# Fitting a minibinder to a YjbQ family protein

How can a small helical protein cover a greasy patch while satisfying the charges around it? This site on a YjbQ family protein from Thermoprotei mixes leucines and valines with acidic residues and a loop bearing arginine, phenylalanine and lysine. All structures and binding effects here are model predictions, and experiments might show something different.

Target sequence: MPLGLRLARLTLDSPGYTAEDLTPAVLGLIRRQRLTNGVVTLYAASPGTAVVLIEYEPELLKDLEELIASLGGRSPVVSEALLGKEASAPVVRGSLETGRFKNFVFIDLSRSPGEKEVVAVLEGVFEGG

Starting binder, 63 residues: QASSSEESEEDEEEYREVVEFKRQAIRLAIEMIKQVIAAGGENADEIILNIVQKLKYYLFYYD

A model of the two together, with the target as the first chain:
């Protein structure tokens, strides 16, 4: 089977300054598109947002947000150094491999409630059908 | 299924250890950054970014 590339857009309602587990949405994409072997890349398309691979533990994510919030005017510089706009994980035999305990986590560092966008790029072998 | 139950307990304990390690790393970074800001040196931003780069490794790349 030749290699393919498919794009999807995930739309999120964010209250601002929050974290959300994107892994269920990614698993849904993998299942619907029938990606068997390849890579999923998520890109945080909205300003002030990021995607990382980390444990989706509320207290850990709260500590991370407290770090960023405590820096005031340095917050954008620190968040750019610490967080990224994209994260990737392989798919092996239909299984998403984010690491033993890690999830795709969306982080909104803006104070702007509203609709945010994450672009998913699926690359690899897709089953027909 | 004794082996499945024992693996689940070990996984949960390891999960909590990983999370607690990462939480401690964040808290240490907060304290170090506070001290750097309070010191008021010209290189404060550079030092802060170095602290954050080490934290980035422990949060996202070290397992």
């Amino acid at each position: 089977m030749p290699l393919g590339l498919r794009l999807a857009r995930l739309t999120l309602d964010s209250p601002g300054y929050t974290a959300e587990d994107l892994t269920p949405a990614v698993l849904g994409l993998i299942r619907r598109q029938r990606l068997t072997n390849g890579v999923v890349t998520l890109y945080a398309a909205s300003p002030g947002t990021a995607v990382v691979l980390i444990e989706y533990e509320p207290e850990l994510l709260k500590d991370l947000e407290e770090l960023i919030a405590s820096l005031g005017g340095r917050s954008p510089v620190v968040s750019e150094a610490l967080l990224g706009k994209e994260a990737s994980a392989p798919v092996v035999r239909g299984s998403l491999e984010t690491g033993r305990f890690k999830n795709f986590v969306f982080i909104d560092l803006s104070r702007s409630p509203g609709e945010k966008e994450v672009v998913a790029v699926l690359e690899g072998v897709f089953e027909g059908g | 299924q004794a082996s499945s139950s024992e693996e689940s307990e070990e996984d949960e304990e390891e999960y909590r250890e990983v999370v607690e390690f990462k939480r401690q790393a964040i808290r240490l970074a907060i304290e170090m950054i506070k001290q750097v800001i309070a010191a008021g040196g010209e290189n404060a931003d550079e030092i802060i970014l170095n602290i954050v780069q080490k934290l980035k490794y422990y949060l996202f790349y070290y397992d």

Each variant is built on the running best and compared with it, replacing it only if predicted binding is stronger. Edits are always in the binder.

## The first helix and the chain ends

Q: Binder E14 forms a salt bridge with target R100 and touches F101, while binder I33 rests on target L71. What does E14K+I33E do?

A: Predicted binding is about unchanged. K14 still lies against R100 and F101, and E33 hydrogen-bonds to target S70. The lost salt bridge may be dispensable, or other contacts may offset it.

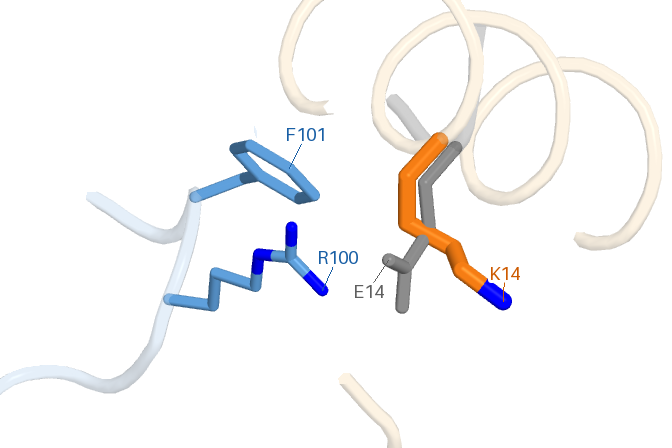
E14K beside target R100 and F101, with the old side chain gray, the new one orange and target residues blue, as in all close-ups. Dashes in these pictures mark polar contacts in a single prediction; the text goes by what most predictions agree on, which may be fewer bonds.

Q: Binder D11 pairs with target R100, and binder I26 sits against target D63 and L64. How does D11Q+I26R fare?

A: The predicted effect is strongly negative. No reliable bound arrangement emerges, so new contacts cannot be read. Forcing arginine's charge against a leucine is a plausible cause, though D11's charge disappears too.

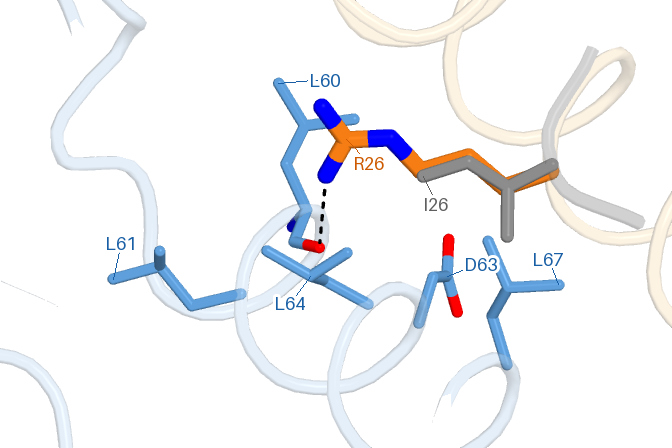
I26R with target L60, L61, D63, L64 and L67.

Q: Binder Q1, E7 and Y62 have no lasting hold on the target. What comes of Q1Y+E7F+Y62T?

A: Predicted binding is stronger, and all three edits enter the running best. Y1 lies against target T23, L27 and N103 and makes a backbone hydrogen bond with L96. F7 meets target F101, and T62 forms a backbone hydrogen bond with K102. Engaging both chain ends probably helps, although no edit can claim the gain alone.

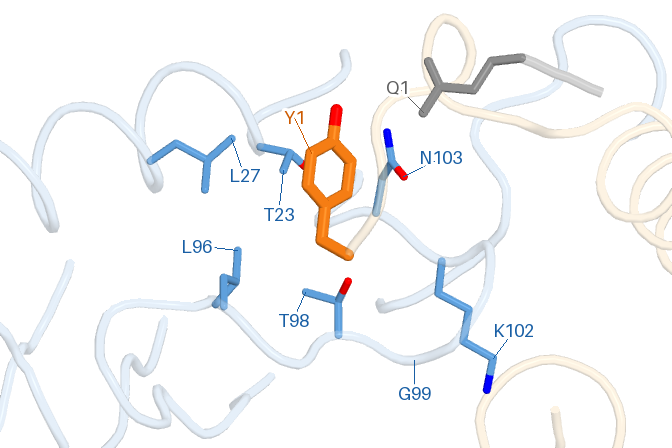
Q1Y, with the old binder overlaid on the new pose, near target T23, L27, L96, T98, G99, K102 and N103.

## The hydrophobic patch and its acidic rim

Q: Binder V19 touches target E55 and E57. Binder F60 nestles among target V52, I54, L82 and L83. What happens with V19Y+F60L?

A: Predicted binding is much weaker. L60 in the binder keeps a backbone hydrogen bond to target K102 but reaches only I54 of that cluster, suggesting it underfills the pocket. Y19 settles on target E57 and L60, and binder Y15 loses its hydrogen bond to E57.

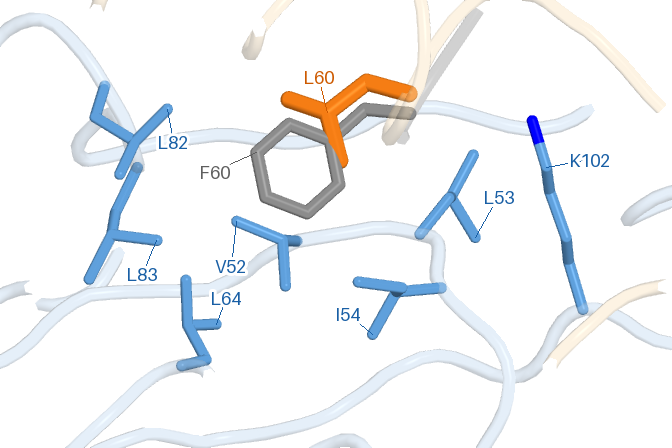
F60L amid target V52, L53, I54, L64, L82, L83 and K102.

Q: Binder Y1 touches target T23, L27 and N103, and V19 touches E55 and E57. Binder R23 lies on target L60 and pairs with E59 and D63. What about Y1H+V19M+R23F?

A: The predicted effect is large and negative. H1 finds no stable partner, while M19 adds target L60. F23 still covers target E59 and L60 but cannot form salt bridges. Losing both the terminal contact and the charge pairing probably outweighs the added packing.

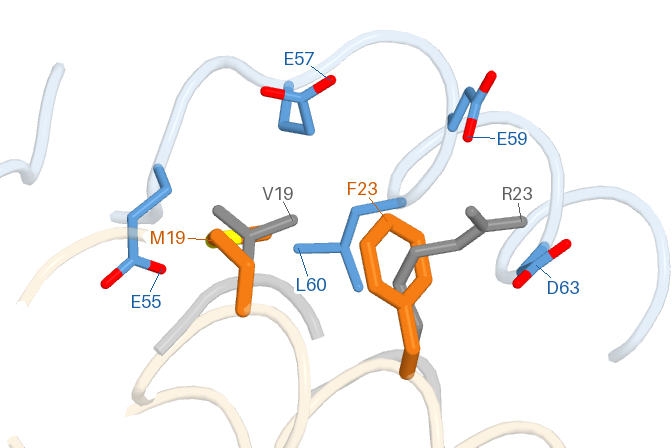
R23F and V19M facing target E55, E57, E59, L60 and D63.

## Around target R100 and F101

Q: Binder E14 pairs with target R100 and touches F101, while binder G41 has no steady partner. Where does E14M+G41T lead?

A: To stronger predicted binding, so both edits join the running best. M14 lies along R100 and F101, as suits a flexible nonpolar chain. T41 stays off the target but could affect the binder's loop, so the credit cannot be divided.

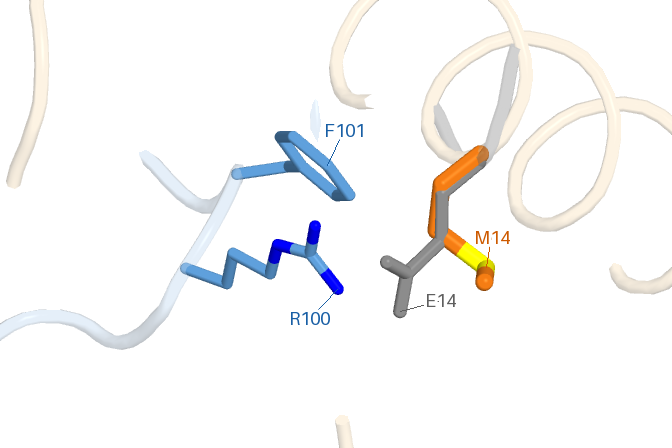
E14M against target R100 and F101.

Q: Binder M14 rests on target R100 and F101, and binder E20 makes no regular contact. Does M14D+E20Q change anything?

A: The predicted effect is roughly neutral. D14 touches both residues and restores a salt bridge with R100, while Q20 remains unengaged. Removing an acid at position 14 therefore seems insufficient to explain the previous gain.

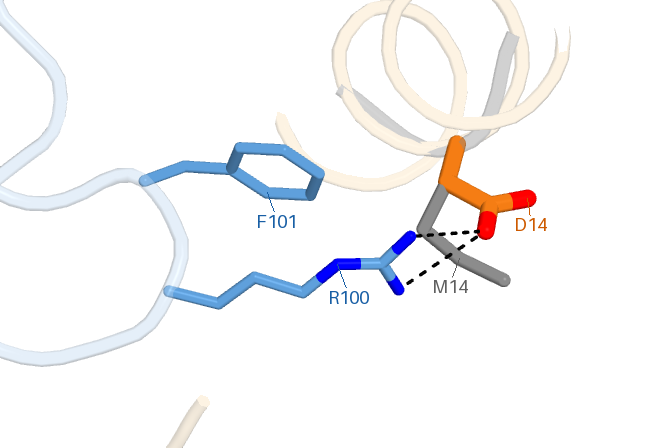
M14D next to target R100 and F101.

Q: Binder A2 grazes target R100, and binder F7 leans on target F101. What follows from A2V+F7T?

A: Predicted binding is weaker. V2 now meets F101, T7 loses contact, and binder Y1 moves its backbone bonding from target L96 to T98, G99 and K102. The rearranged tail may fit less well, but either edit could be responsible.

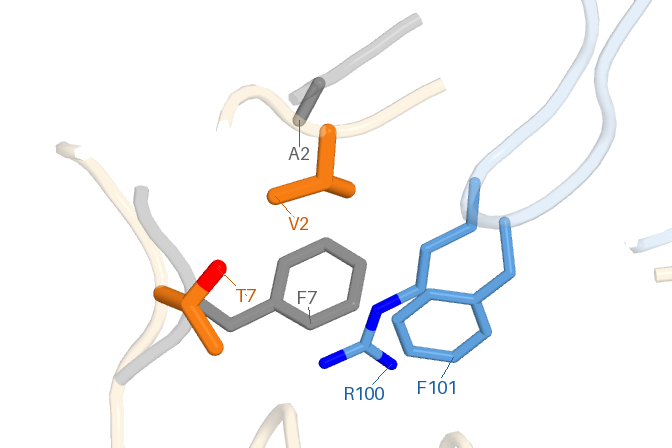
A2V and F7T near target R100 and F101.

## Along the target's helices and the neighboring loop

Q: Binder I26 contacts target D63, L64 and L67. Binder I33 brushes target L67, S70 and L71, and L49 touches V77. How does I26L+I33L+L49A compare?

A: Its predicted effect is negative. L26 keeps the same partners and L33 settles on L67 and L71, but A49 no longer reaches V77. Binder D45 and I48 also leave target V78, so poorer seating of the second helix may contribute.

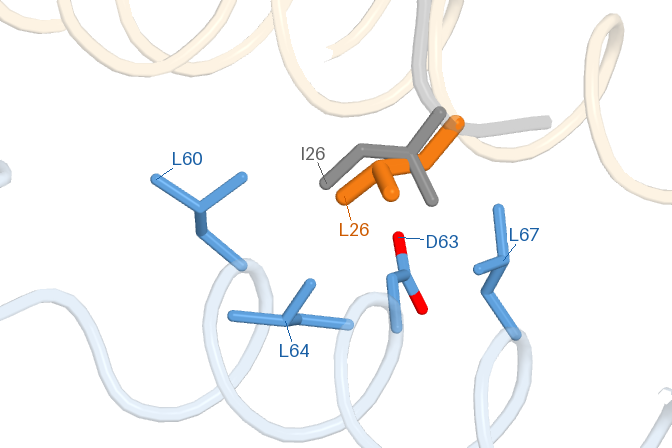
I26L beside target L60, D63, L64 and L67.

Q: Binder S4 has no fixed partner, and binder R27 forms a salt bridge with target D63. What is the result of S4V+R27H?

A: Weaker binding is predicted. V4 gains no contact, and H27 touches and hydrogen-bonds to target D63. A mostly neutral histidine probably complements that acid less well than arginine, although the binder's tail also shifts.

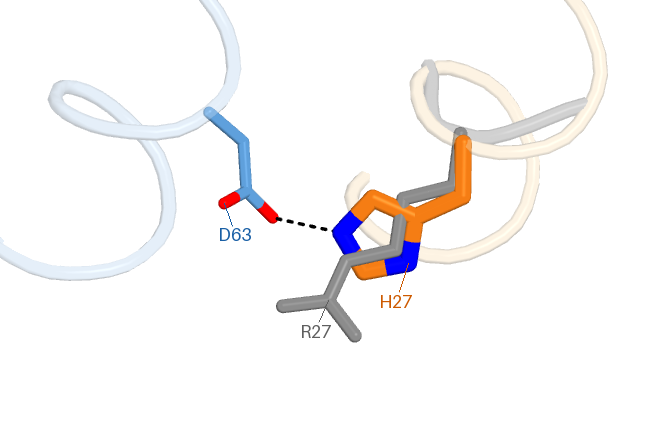
R27H with target D63.

Q: Binder M14 lies on target R100 and F101. Binder T62 makes a backbone hydrogen bond with target K102, which also pairs with binder D63. What does M14Y+T62D+D63Q bring?

A: The predicted effect is negative. Y14 keeps both partners, but Q63 disengages. D62 takes over the K102 salt bridge while sitting close to target E55, and repulsion between those acids may be part of the cost.

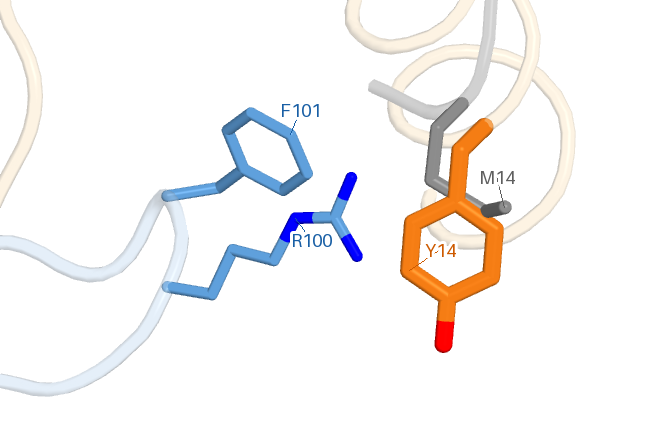
M14Y alongside target R100 and F101.

Q: Binder V18 touches target F101, and binder I37 skims target S70 and R74. Binder R23 lies on target E59 and L60 and pairs with D63. How does V18N+R23E+I37L turn out?

A: Predicted binding is far weaker. The binder shifts position, and none of the new residues holds a contact. Acidic E23 is likely repelled from the acidic rim, while polar N18 is a poor match for a phenyl ring.

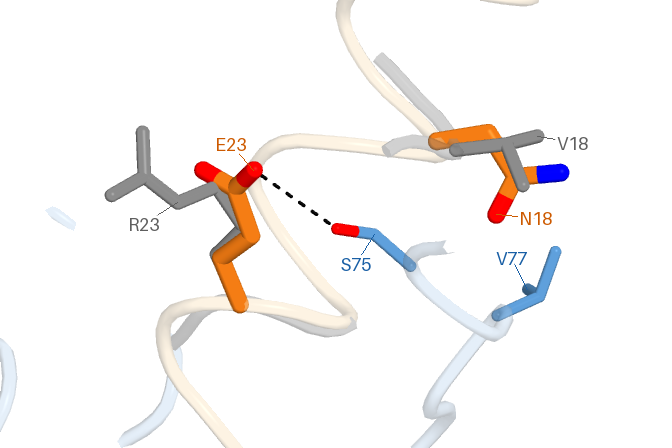
R23E and V18N, with the old binder overlaid on the new pose, and target S75 and V77.

Q: Binder I26 touches target D63, L64 and L67. Binder L59 only skirts the pocket of target V52, I54, L64, L82 and L83 that binder F60 fills. What about I26L+L59F+F60Y?

A: The predicted effect is strongly negative. L26 retains its partners and F59 reaches target I54. Y60 hydrogen-bonds to the target's L82 backbone but keeps only V52 of its packing partners. The hydroxyl or the bulkier neighbor may displace the ring.

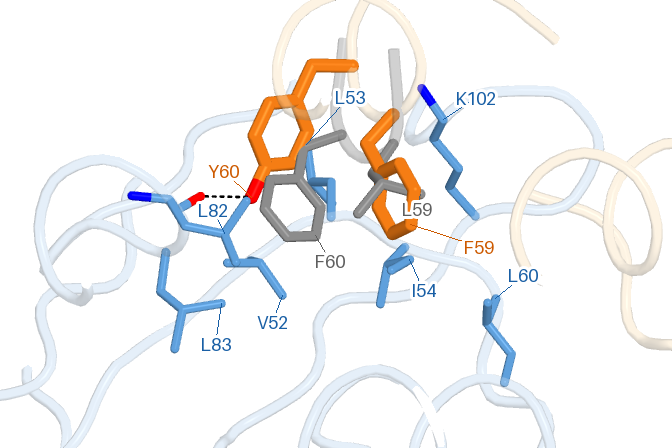
F60Y and L59F with target V52, L53, I54, L60, L82, L83 and K102.

## Charged contacts and aromatic side chains

Q: Binder M14 touches target R100 and F101, while binder Q24 has no consistent contact. What does M14D+Q24E do?

A: Predicted binding stays about level. D14 again touches both residues and pairs with R100, and E24 finds no partner. Charge pairing and nonpolar packing appear comparably acceptable at position 14.

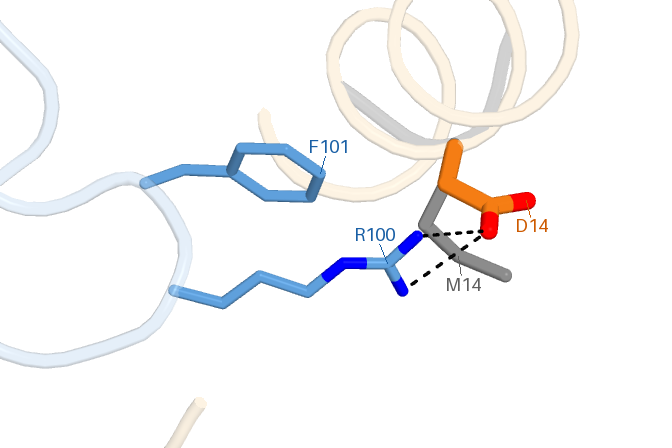
M14D shown with target R100 and F101.

Q: Binder D11 and M14 both touch target R100 and F101, with D11 forming a salt bridge to R100. Binder R16 lacks a steady partner. How does D11E+M14D+R16K fare?

A: Little changes in predicted binding. E11 only grazes the two target residues, D14 pairs with R100, and K16 stays unengaged. One acid may be standing in for the other.

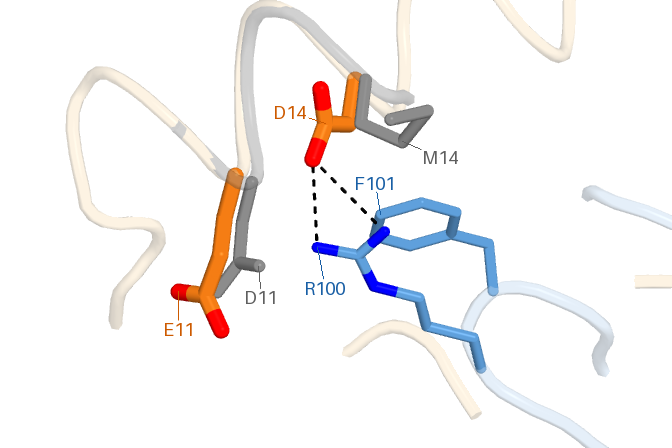
M14D and D11E by target R100 and F101.

Q: Binder I26 rests on target D63, L64 and L67, and binder R27 pairs with that same aspartate. What happens with I26M+R27E?

A: Much weaker binding is predicted. M26 keeps those contacts and adds target L60, but E27 lets go of the target. Turning an attraction to target D63 into a repulsion is a likely cause, though methionine may also fit less well.

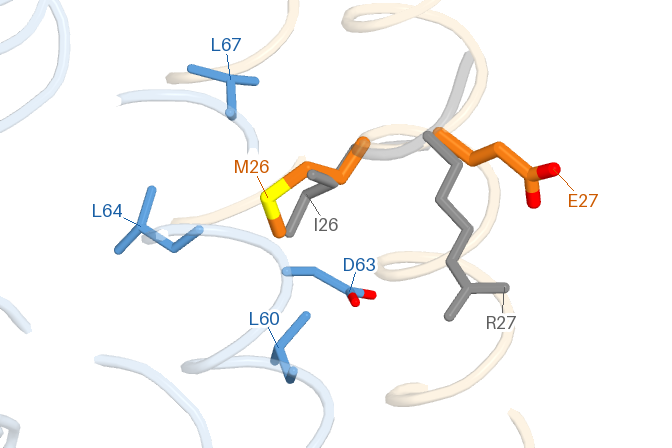
I26M and R27E opposite target L60, D63, L64 and L67.

Q: Binder F7 and D11 both touch target F101, and D11 pairs with R100. What comes of F7L+D11E?

A: The predicted effect is about neutral. L7 leaves F101, while E11 maintains the salt bridge to R100. The aromatic contact from position 7 therefore looks optional.

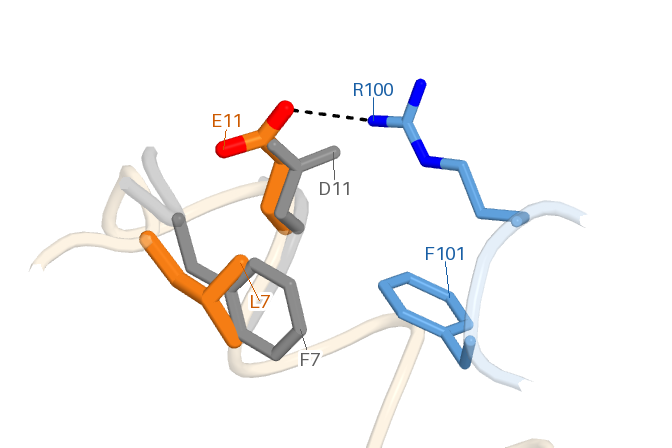
D11E and F7L near target R100 and F101.

Q: Binder Y1 lies on target T23, L27 and N103 and bonds to the L96 backbone. Binder D45 pairs with target R74 and touches V78. Where does Y1R+D45W lead?

A: Predicted binding is weaker. R1 makes no lasting contact, much like histidine earlier. W45 covers R74 and V78 but gives up the salt bridge. Either loss could explain the decline.

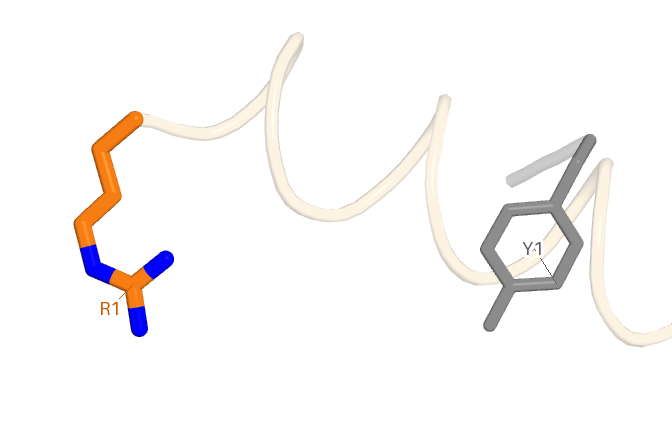
Y1R, with the old binder overlaid on the new pose and no target residue near enough to show.

Q: Binder L49 touches target V77, and binder F60 sits among target V52, I54, L64, L82 and L83. What is the effect of L49F+F60W?

A: It is predicted to be strongly negative. F49 moves to target A81. W60 keeps most pocket contacts, adds target L53 and hydrogen-bonds to the L82 backbone. These contacts do not readily explain the drop, but binder D45 and I48 leave target V78, hinting that the larger rings unseat the helix.

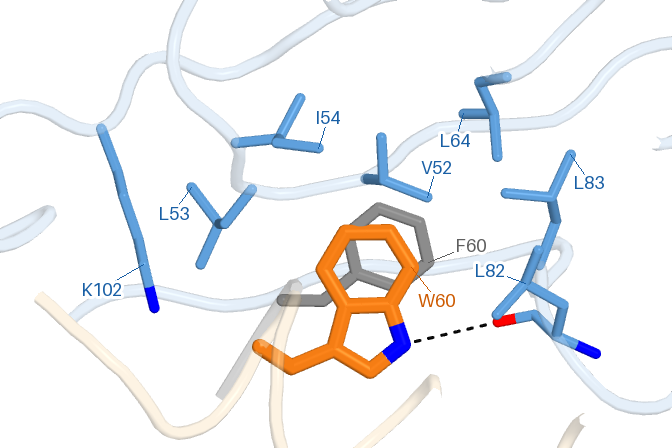
F60W among target V52, L53, I54, L64, L82, L83 and K102.

## What this target wants

The overall best design carries Q1Y+E7F+E14M+G41T+Y62T. It has a confidently modelled interface and stronger predicted binding than the start.

Final sequence: YASSSEFSEEDEEMYREVVEFKRQAIRLAIEMIKQVIAAGTENADEIILNIVQKLKYYLFYTD

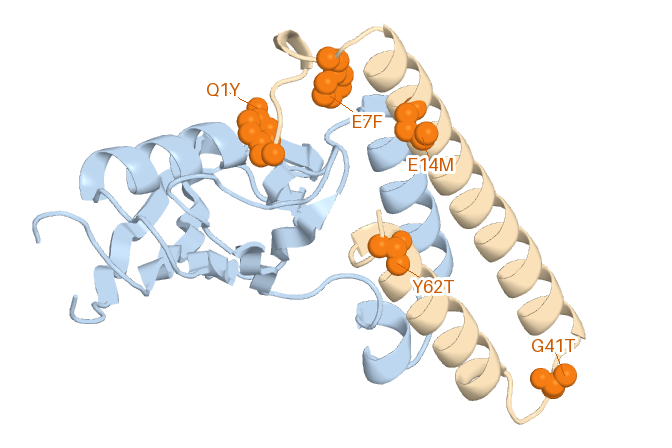
The whole final complex, with the target pale blue, the binder pale orange and side chains that differ from the start as orange spheres.

Because edits come in groups, preferences at single positions remain inferences. The predictions favor phenylalanine at binder position 60, in the pocket around target V52, I54 and L82, and isoleucine at 26, against target L64 and L67. Binder V18, V19 and L49 supply further packing that seems worth keeping.

At the acidic rim, they favor arginines at binder positions 23 and 27, facing target D63. Binder K22, D45 and D63 complete the charge pairing with target E55, R74 and K102, respectively. Tyrosine at binder position 1 and threonine at 62 engage the chain ends. Near target R100 and F101 there is more freedom, with methionine or aspartate at binder position 14, either acid at 11, and phenylalanine or leucine at 7.

The predictions argue against acids facing the acidic rim, a charge at binder position 26, and smaller, larger or more polar replacements for binder F60.